The target is the HicB-like antitoxin of toxin-antitoxin system domain-containing protein from the Terrabacteria group.

Target sequence: MRYTVVIEKGETSYGAYVPDLPGCIAVGETLEEVKTLIAEAIEFHLEAILEDGLPIPQPTSIAHEVEVLN

Starting nanobody, numbered sequentially along the chain: EVQLVESGGGVVQPGRSLRLSCAASGFAISDSYLHWVRQAPGKGLEWIGNIFPDGKTRYNPSLKSLVTISRDDSTNTLYLQMNSLRAEDTAIYYCAKIKPNGSFYLGSRKNAYWGKGTLVTVSS

In silico complex, binder last:
């Protein structure tokens, strides 16, 4: 099962969020760090959903890149 | 030192609106990932939404039409506007800042700076 992650570069940090898992967010100083942190956050988020007896949200979001003129 | 102080809670009638404030010190909110979360009596934490450093916002889909997050960089204050309040919106409302190299997820109080919360009671 794969969840789409969106990573946003800020001035001093990277933020990652998961469109299909509201409230699952990570912040890191580097791209590699934030990738690691969001992967761990997803696992903990899903464990918490399961502990609460709630259904696992299905991954329905897809990332698509579109080239535009500069 | 990072500090977050929520205010604006109180008793409000169903159907009314309320704006909560979160005064931040020790950091610039314009450089931060900031969140609003709430906890109803006897319930777990519920994520309301967040604001990104560039000012974009995201919301819990179940609350998206009822809430708006904004900030005022000049006063270093985060806001939560809530409309059409219902009895189930009764909760302690917290603002939170993700620590450097941290994460936020359902059920987590670790890895973030939290305020003490402000109580909102929706009652007729």
């Amino acid at each position: 099962m794969r969840y789409t992650v969106v990573i946003e570069k800020g001035e001093t940090s990277y933020g990652a969020y998961v469109p299909d898992l509201p409230g699952c967010i990570a912040v890191g100083e580097t791209l590699e760090e934030v990738k690691t942190l969001i992967a761990e956050a997803i696992e903990f988020h899903l464990e918490a959903i399961l502990e609460d007896g709630l259904p696992i949200p299905q991954p329905t979001s897809i990332a698509h890149e579109v080239e535009v003129l500069n | 030192e990072v500090q977050l102080v929520e205010s604006g809670g109180g008793v409000v009638q169903p159907g009314r609106s309320l704006r909560l404030s979160c005064a931040a010190s020790g950091f610039a909110i314009s450089d931060s990932y900031l969140h609003w979360v709430r906890q109803a009596p006897g319930k777990g934490l519920e994520w309301i939404g967040n604001i990104f450093p560039d000012g974009k916002t995201r919301y819990n889909p179940s609350l998206k039409s009822l809430v708006t997050i904004s900030r005022d960089d000049s006063t270093n204050t985060l806001y939560l506007q809530m409309n059409s309040l219902r009895a189930e919106d009764t909760a302690i409302y917290y603002c939170a800042k993700i620590k450097p190299n941290g994460s936020f997820y359902l059920g987590s109080r670790k890895n973030a700076y939290w305020g003490k919360g402000t109580l909102v009671t929706v009652s007729s």

All structures here are computed, so every effect on binding is a prediction, not a measurement.

## Positions 98 and 104

Would I to T at position 98, with F to M at position 104, be considered affinity-maturing?

No, predicted affinity stays flat, and the starting design remains the incumbent. In the binder's CDR3, the smaller threonine keeps contact with target V27 but loses I25. Methionine preserves the hydrogen bond to target I25, which joins the two backbones and needs no aromatic ring.

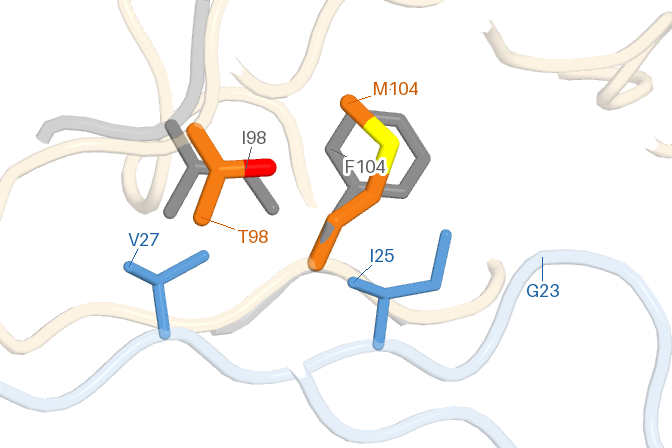
I to T at position 98 and F to M at position 104, with old side chains gray, new ones orange, and target G23, I25 and V27 blue. In every panel, a dashed line is a polar contact in that particular model; a bond that most other predictions lack is treated as absent in the text.

## Position 103

How would binding shift if the binder took on S to A at position 103?

It would probably not shift, so serine stays. Either small CDR3 residue rests against target A26, suggesting that the serine hydroxyl adds little.

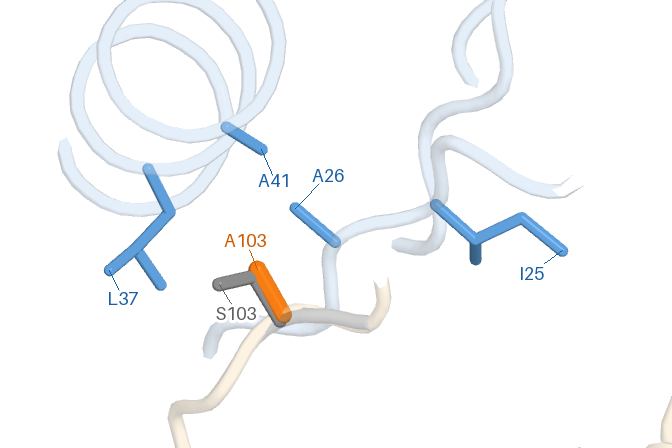
S to A at position 103, with target I25, A26, L37 and A41.

## Position 104

Up, down, or flat: how does F to K at position 104 affect binding?

Down, by prediction. The incumbent's F104 pairs its backbone with target I25, whereas the mutant cannot be placed reliably on the target. A charged lysine may be poorly suited to lying beside this nonpolar strand residue.

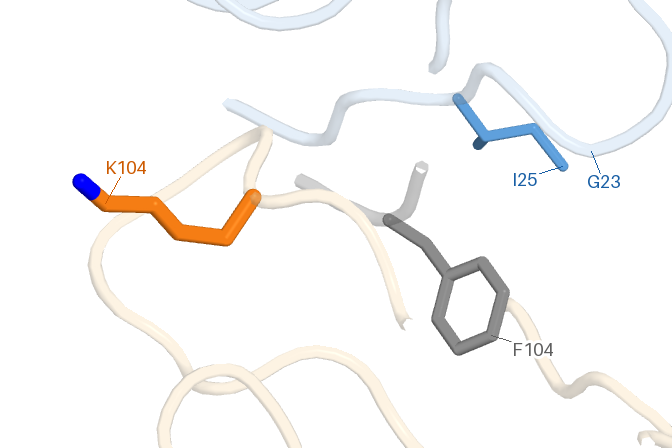
F to K at position 104, overlaid on the incumbent's pose, with target G23 and I25.

## Position 104 again

Would F to I at position 104 mature affinity?

No, modelled affinity stays flat, and phenylalanine is retained. Isoleucine keeps the backbone bond to target I25, although binder N50 loses its contact with that residue. Like the methionine mutant, this suggests that other sizeable nonpolar side chains can stand in for the ring.

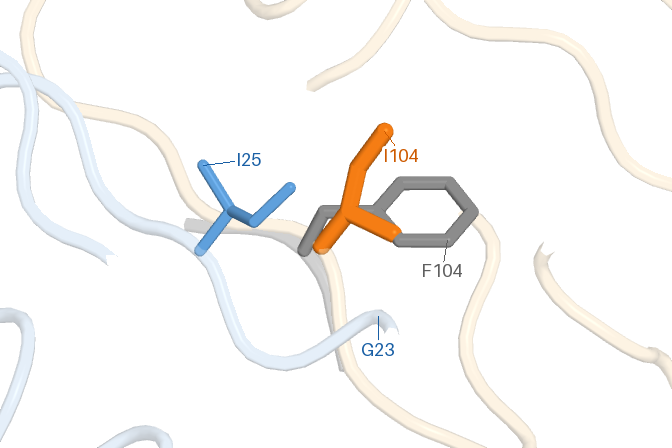
F to I at position 104, with target G23 and I25.

## Position 98

How would binding shift with I to W at position 98?

It would likely weaken. The binder's isoleucine lies against I25 and V27 on a target strand, and with tryptophan no dependable binding arrangement emerges. Since the earlier mutant tolerates threonine here, the double ring may simply be too large.

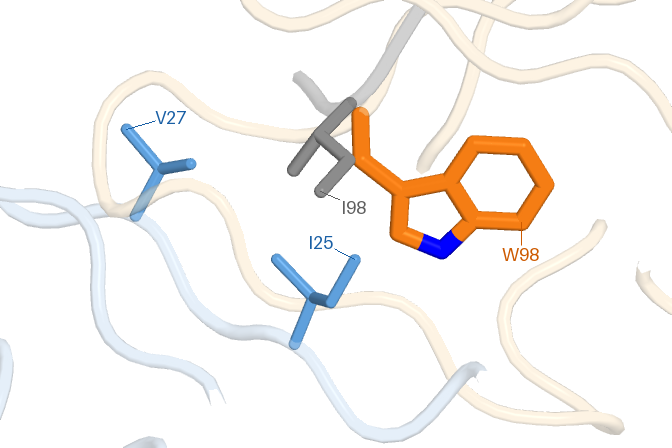
I to W at position 98, overlaid on the incumbent's pose, with target I25 and V27.

## Positions 58 and 102

Up, down, or flat: what do R to F at position 58 and G to S at position 102 do to binding?

Up, in the prediction, and this mutant becomes the incumbent. In CDR2, phenylalanine takes over arginine's contact with target Y17, while in CDR3 serine keeps glycine's backbone bond to target V27. Target I25 gains contacts with binder Y33 and F52 and loses one with N50. An aromatic neighbour may suit the target's tyrosine, and serine may stiffen the loop, but neither mutation can be credited alone.

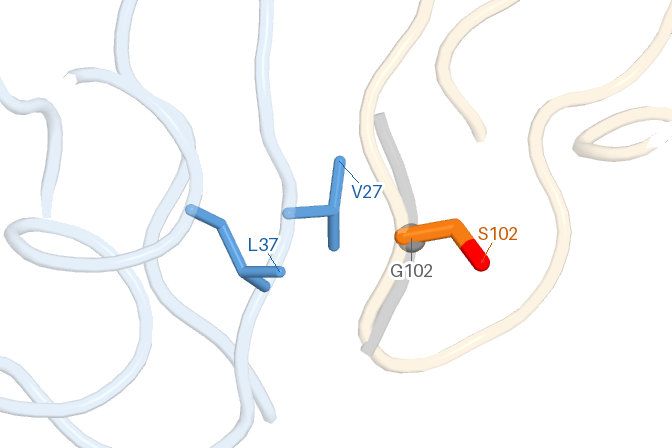
G to S at position 102, with target V27 and L37.

## Position 101

Would N to G at position 101 count as affinity-maturing?

No, it erodes predicted affinity. This CDR3 asparagine hydrogen-bonds to the backbone of target V27 and E29 and lies against E29 and E33. Glycine only grazes target V27, E33 and L37, probably because it offers no side chain and loosens the loop.

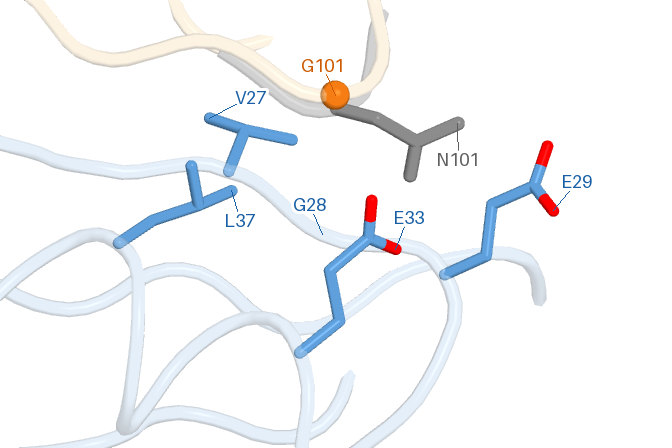
N to G at position 101, with target V27, E29, E33 and L37.

## Position 105

How would binding respond to Y to V at position 105?

It would likely weaken. The CDR3 tyrosine covers A41, F44 and H45 on a target helix, while the valine mutant's placement is uncertain. A short, branched side chain probably cannot span the same surface.

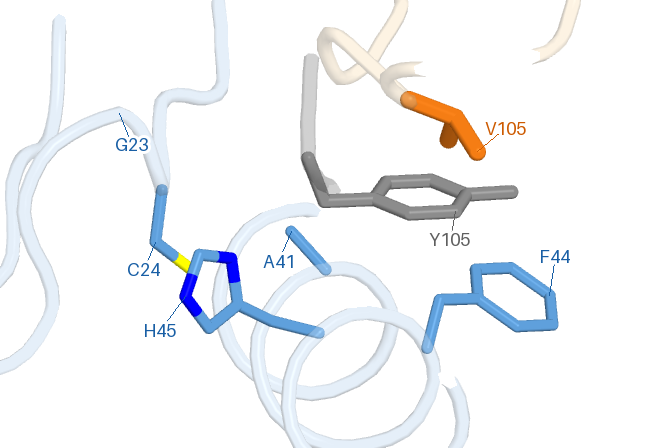
Y to V at position 105, with target A41, F44 and H45.

## Position 33

Up, down, or flat: how does Y to I at position 33 affect binding?

Down, as computed. This CDR1 tyrosine hydrogen-bonds to the backbone of target G15 and contacts G15, I25 and V27. The mutant yields no trustworthy complex, plausibly because isoleucine lacks both the reach and the hydroxyl.

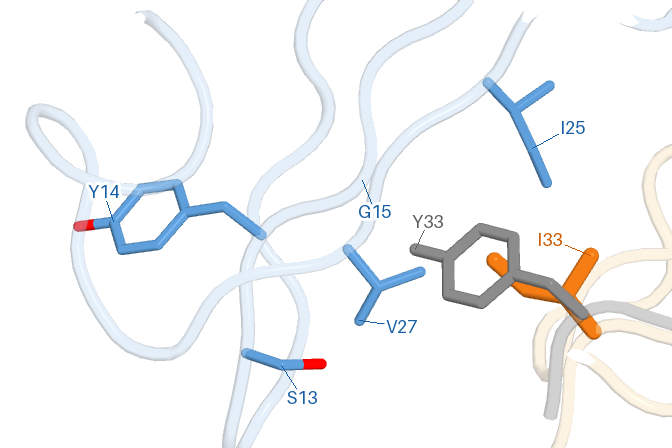
Y to I at position 33, with target G15, I25 and V27.

## Positions 102 and 104

Would S to D at position 102, with F to V at position 104, mature affinity?

No, it sharply erodes predicted affinity. The incumbent's residues bond to the backbone of target V27 and I25, but the mutant has no clear docking position. Aspartate may bring charge too near nonpolar target residues, though valine's share of the loss is unknown.

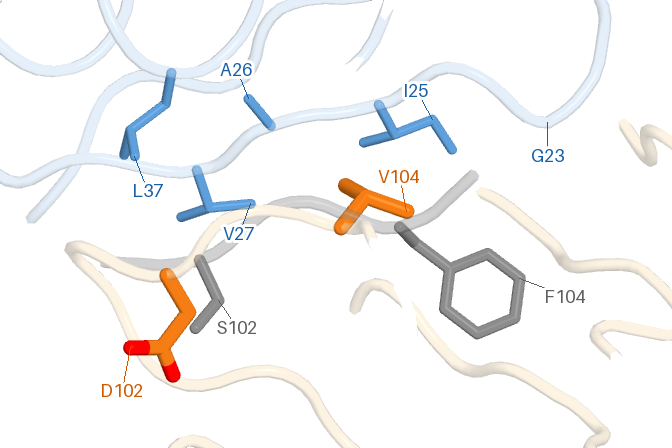
S to D at position 102 and F to V at position 104, with target I25, V27 and L37.

## Back to position 104

How would binding shift if the binder took on F to Y at position 104?

It would likely weaken. Tyrosine adds only a hydroxyl, yet the complex becomes too uncertain to confirm the backbone bond to target I25. Together with the lysine result, this suggests that polar groups fit poorly here, although extra length could also matter.

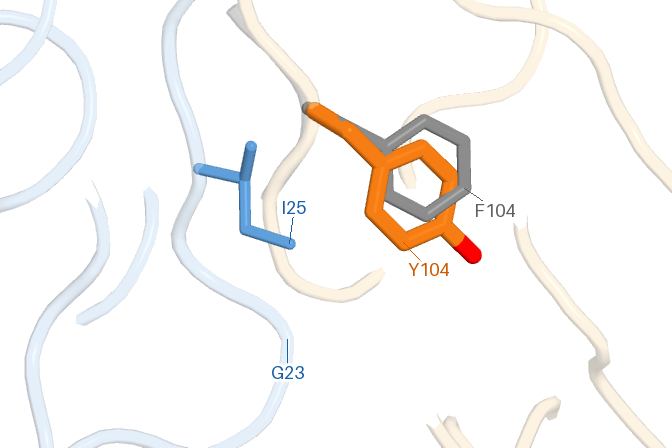
F to Y at position 104, with target G23 and I25.

## Position 100

Up, down, or flat: how does P to L at position 100 affect binding?

Up, by prediction, and leucine joins F58 and S102 in the incumbent. The CDR3 proline makes no consistent contact, whereas leucine reaches target G28 and E29, where the strand turns into a loop. Its longer side chain seems to extend the interface over the surface that the target's glycine leaves open.

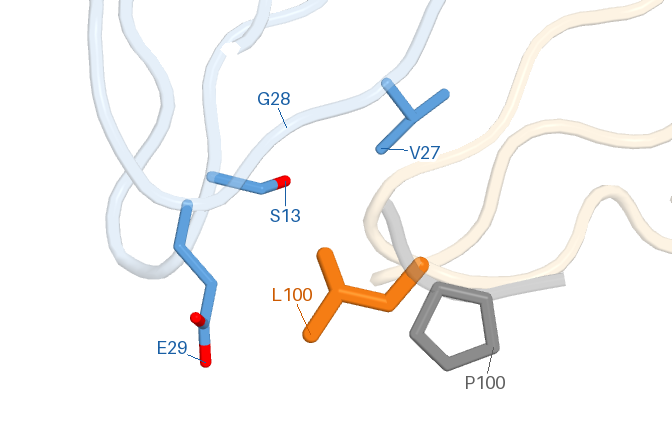
P to L at position 100, with target V27, G28 and E29.

## Positions 52 and 102

Would F to V at position 52, with S to Y at position 102, be affinity-maturing?

No, computed affinity falls steeply. The CDR2 phenylalanine spans target E8, Y17 and I25, while valine merely brushes E8. Binder K56 loses its salt bridge to E8, and binder D54 gains contact and a backbone hydrogen bond there. Binder Y102 keeps the backbone bond to target V27. Lost packing and charge pairing could explain the drop, but tyrosine's bulk may contribute.

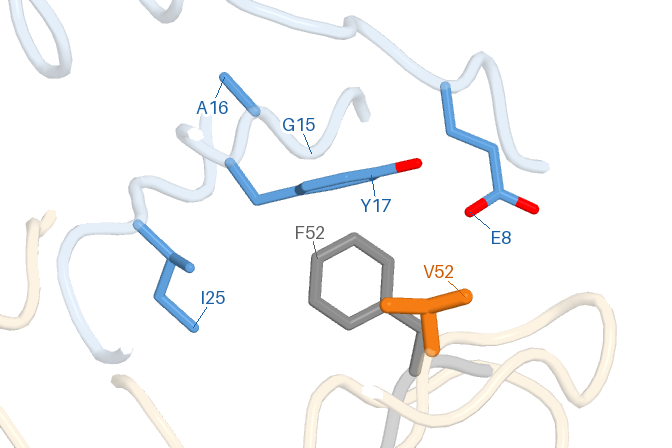
F to V at position 52, with target E8, Y17 and I25.

## Positions 102 and 104 again

How would binding shift with S to Y at position 102 and F to Q at position 104?

It would likely weaken greatly. The incumbent's backbone pairing with target V27 and I25 gives way to an unresolved arrangement. Crowding by tyrosine, the polarity of glutamine, or both could be responsible.

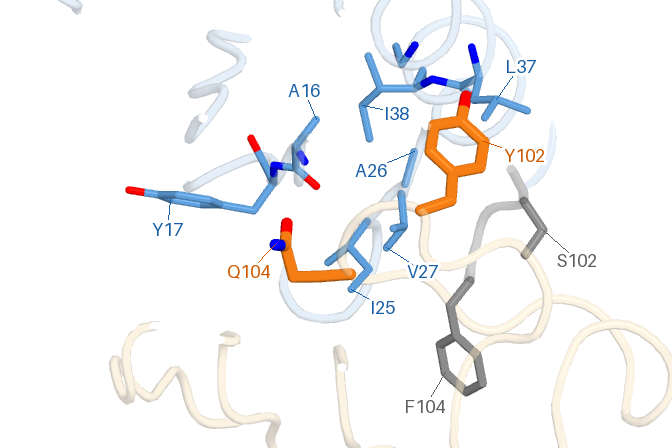
S to Y at position 102 and F to Q at position 104, overlaid on the incumbent's pose, with target I25, A26, V27 and L37.

## Positions 33 and 102

Up, down, or flat: what do Y to V at position 33 and S to E at position 102 do to binding?

Far down, in the prediction, with no reliable placement of the mutant. Valine cannot supply tyrosine's hydrogen bond to target G15, and glutamate puts a charge where serine pairs with target V27. Their effects cannot be separated.

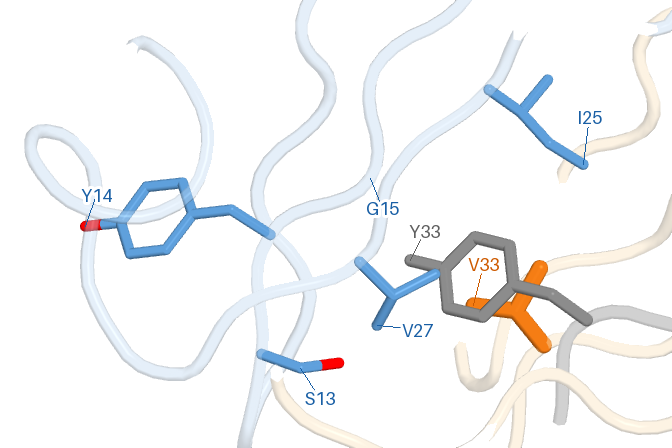
Y to V at position 33, with target G15, I25 and V27.

## Position 101 again

Would N to Y at position 101 mature affinity?

No, it severely erodes modelled affinity. Tyrosine keeps the backbone bond to target V27 and touches E29 and E33, but asparagine's hydrogen bonds to E29 vanish, as does binder L100's contact there. Since glycine also loses ground, the site appears to favor a compact hydrogen-bonding side chain.

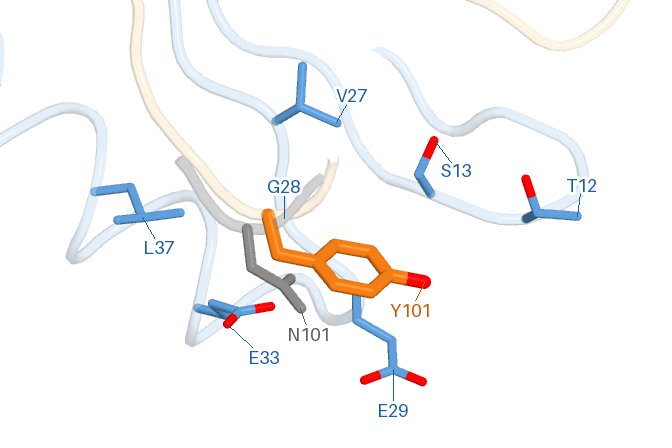
N to Y at position 101, with target V27, E29 and E33.

## Position 33 again

How would binding respond to Y to M at position 33?

It would likely weaken. Methionine still touches target G15 and V27 but drops the hydrogen bond to G15. Target I25 trades contacts with binder F52 and I98 for one with W47, and binder N60 meets target P22. As with isoleucine, nonpolar bulk alone seems unable to replace tyrosine.

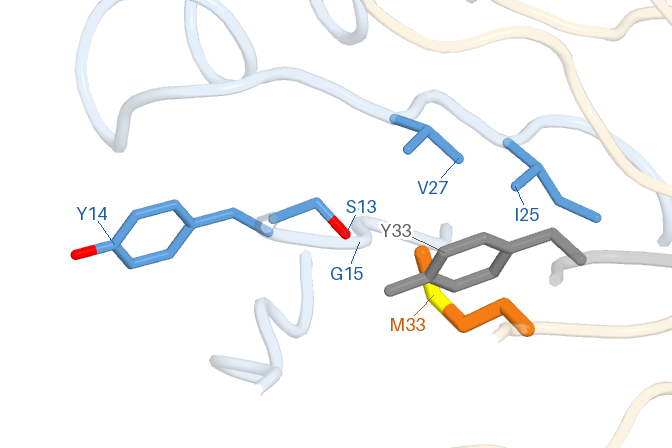
Y to M at position 33, with target G15, I25 and V27.

## Positions 33 and 98

Up, down, or flat: how do Y to P at position 33 and I to L at position 98 affect binding?

Far down, as computed. Proline keeps target V27 but loses G15 entirely, while leucine adds target A26 to its I25 and V27 contacts. Binder F52 parts from target E8 and I25, and binder L100 from target G28. The other position 33 mutants make the missing tyrosine the likelier cause, though leucine is untested alone.

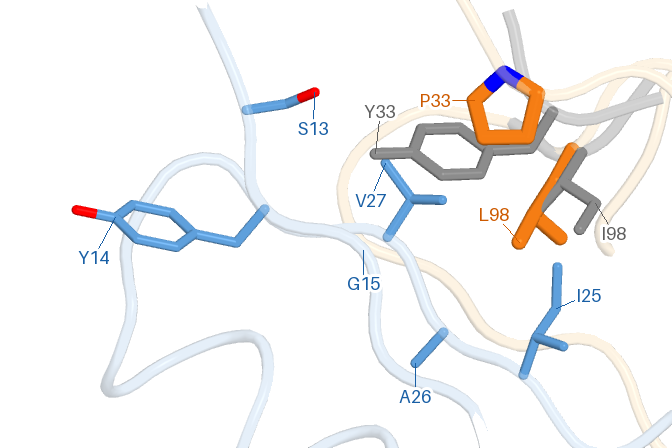
Y to P at position 33 and I to L at position 98, with target G15, I25, A26 and V27.

## Position 106

Would L to P at position 106 be considered affinity-maturing?

Yes, predicted affinity rises greatly, and this mutant becomes the incumbent. The CDR3 leucine makes a backbone hydrogen bond to target H45 and contacts H45, A48 and I49. Proline gives up that bond and sits against target G23 and H45. Binder S103 gains target L37, while binder I98 and Y105 lose target I25 and A41, respectively. These contacts do not explain so large a gain; proline's ring may hold the loop in a favorable shape.

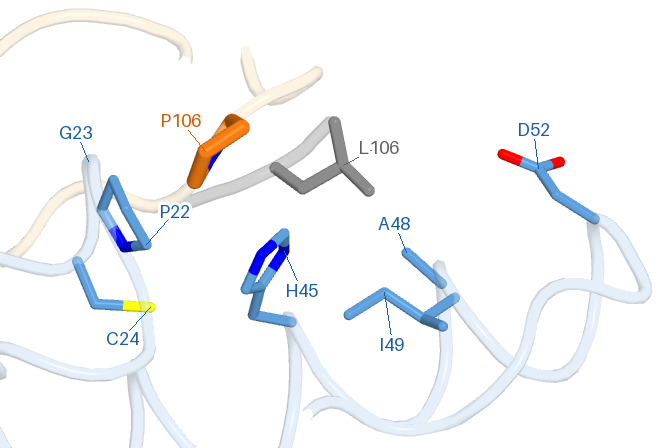
L to P at position 106, with target G23, H45, A48 and I49.

## What the predictions favor

Which design comes out best?

It carries R to F at position 58, P to L at position 100, G to S at position 102 and L to P at position 106. Its interface is modelled with confidence, and it is predicted to bind far better than the starting design.

Final sequence: EVQLVESGGGVVQPGRSLRLSCAASGFAISDSYLHWVRQAPGKGLEWIGNIFPDGKTFYNPSLKSLVTISRDDSTNTLYLQMNSLRAEDTAIYYCAKIKLNSSFYPGSRKNAYWGKGTLVTVSS

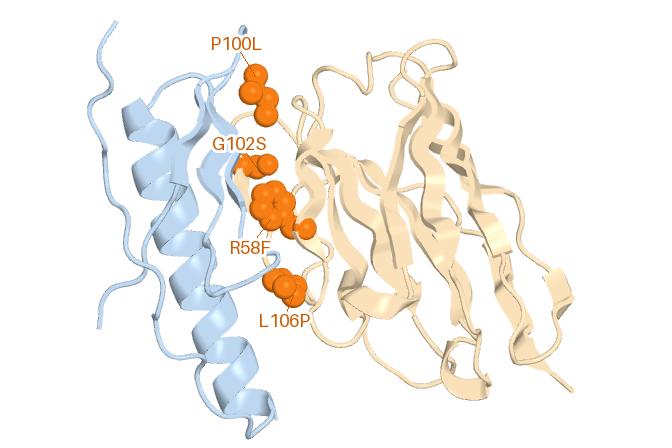
The final complex, with the target pale blue, the binder pale orange and side chains that differ from the start as orange spheres.

What does this target want from a binder?

The predictions favor a CDR3 whose backbone, at positions 101, 102 and 104, pairs with the target strand carrying I25 and V27. Along that binder loop they favor leucine at 100, hydrogen-bonding asparagine at 101, small uncharged residues at 102 and 103, a sizeable nonpolar residue at 104, tyrosine against the target helix at 105 and proline at 106. Elsewhere, binder Y33 bonds to target G15, aromatic residues at binder positions 52 and 58 meet target Y17, and binder K56 pairs with target E8.

They disfavor replacing binder Y33 or N101, shrinking Y105, or placing tryptophan at 98 or polar groups at 104. Charge or bulk at 102 and a small residue at 52 also look risky, though that evidence comes only from paired mutations.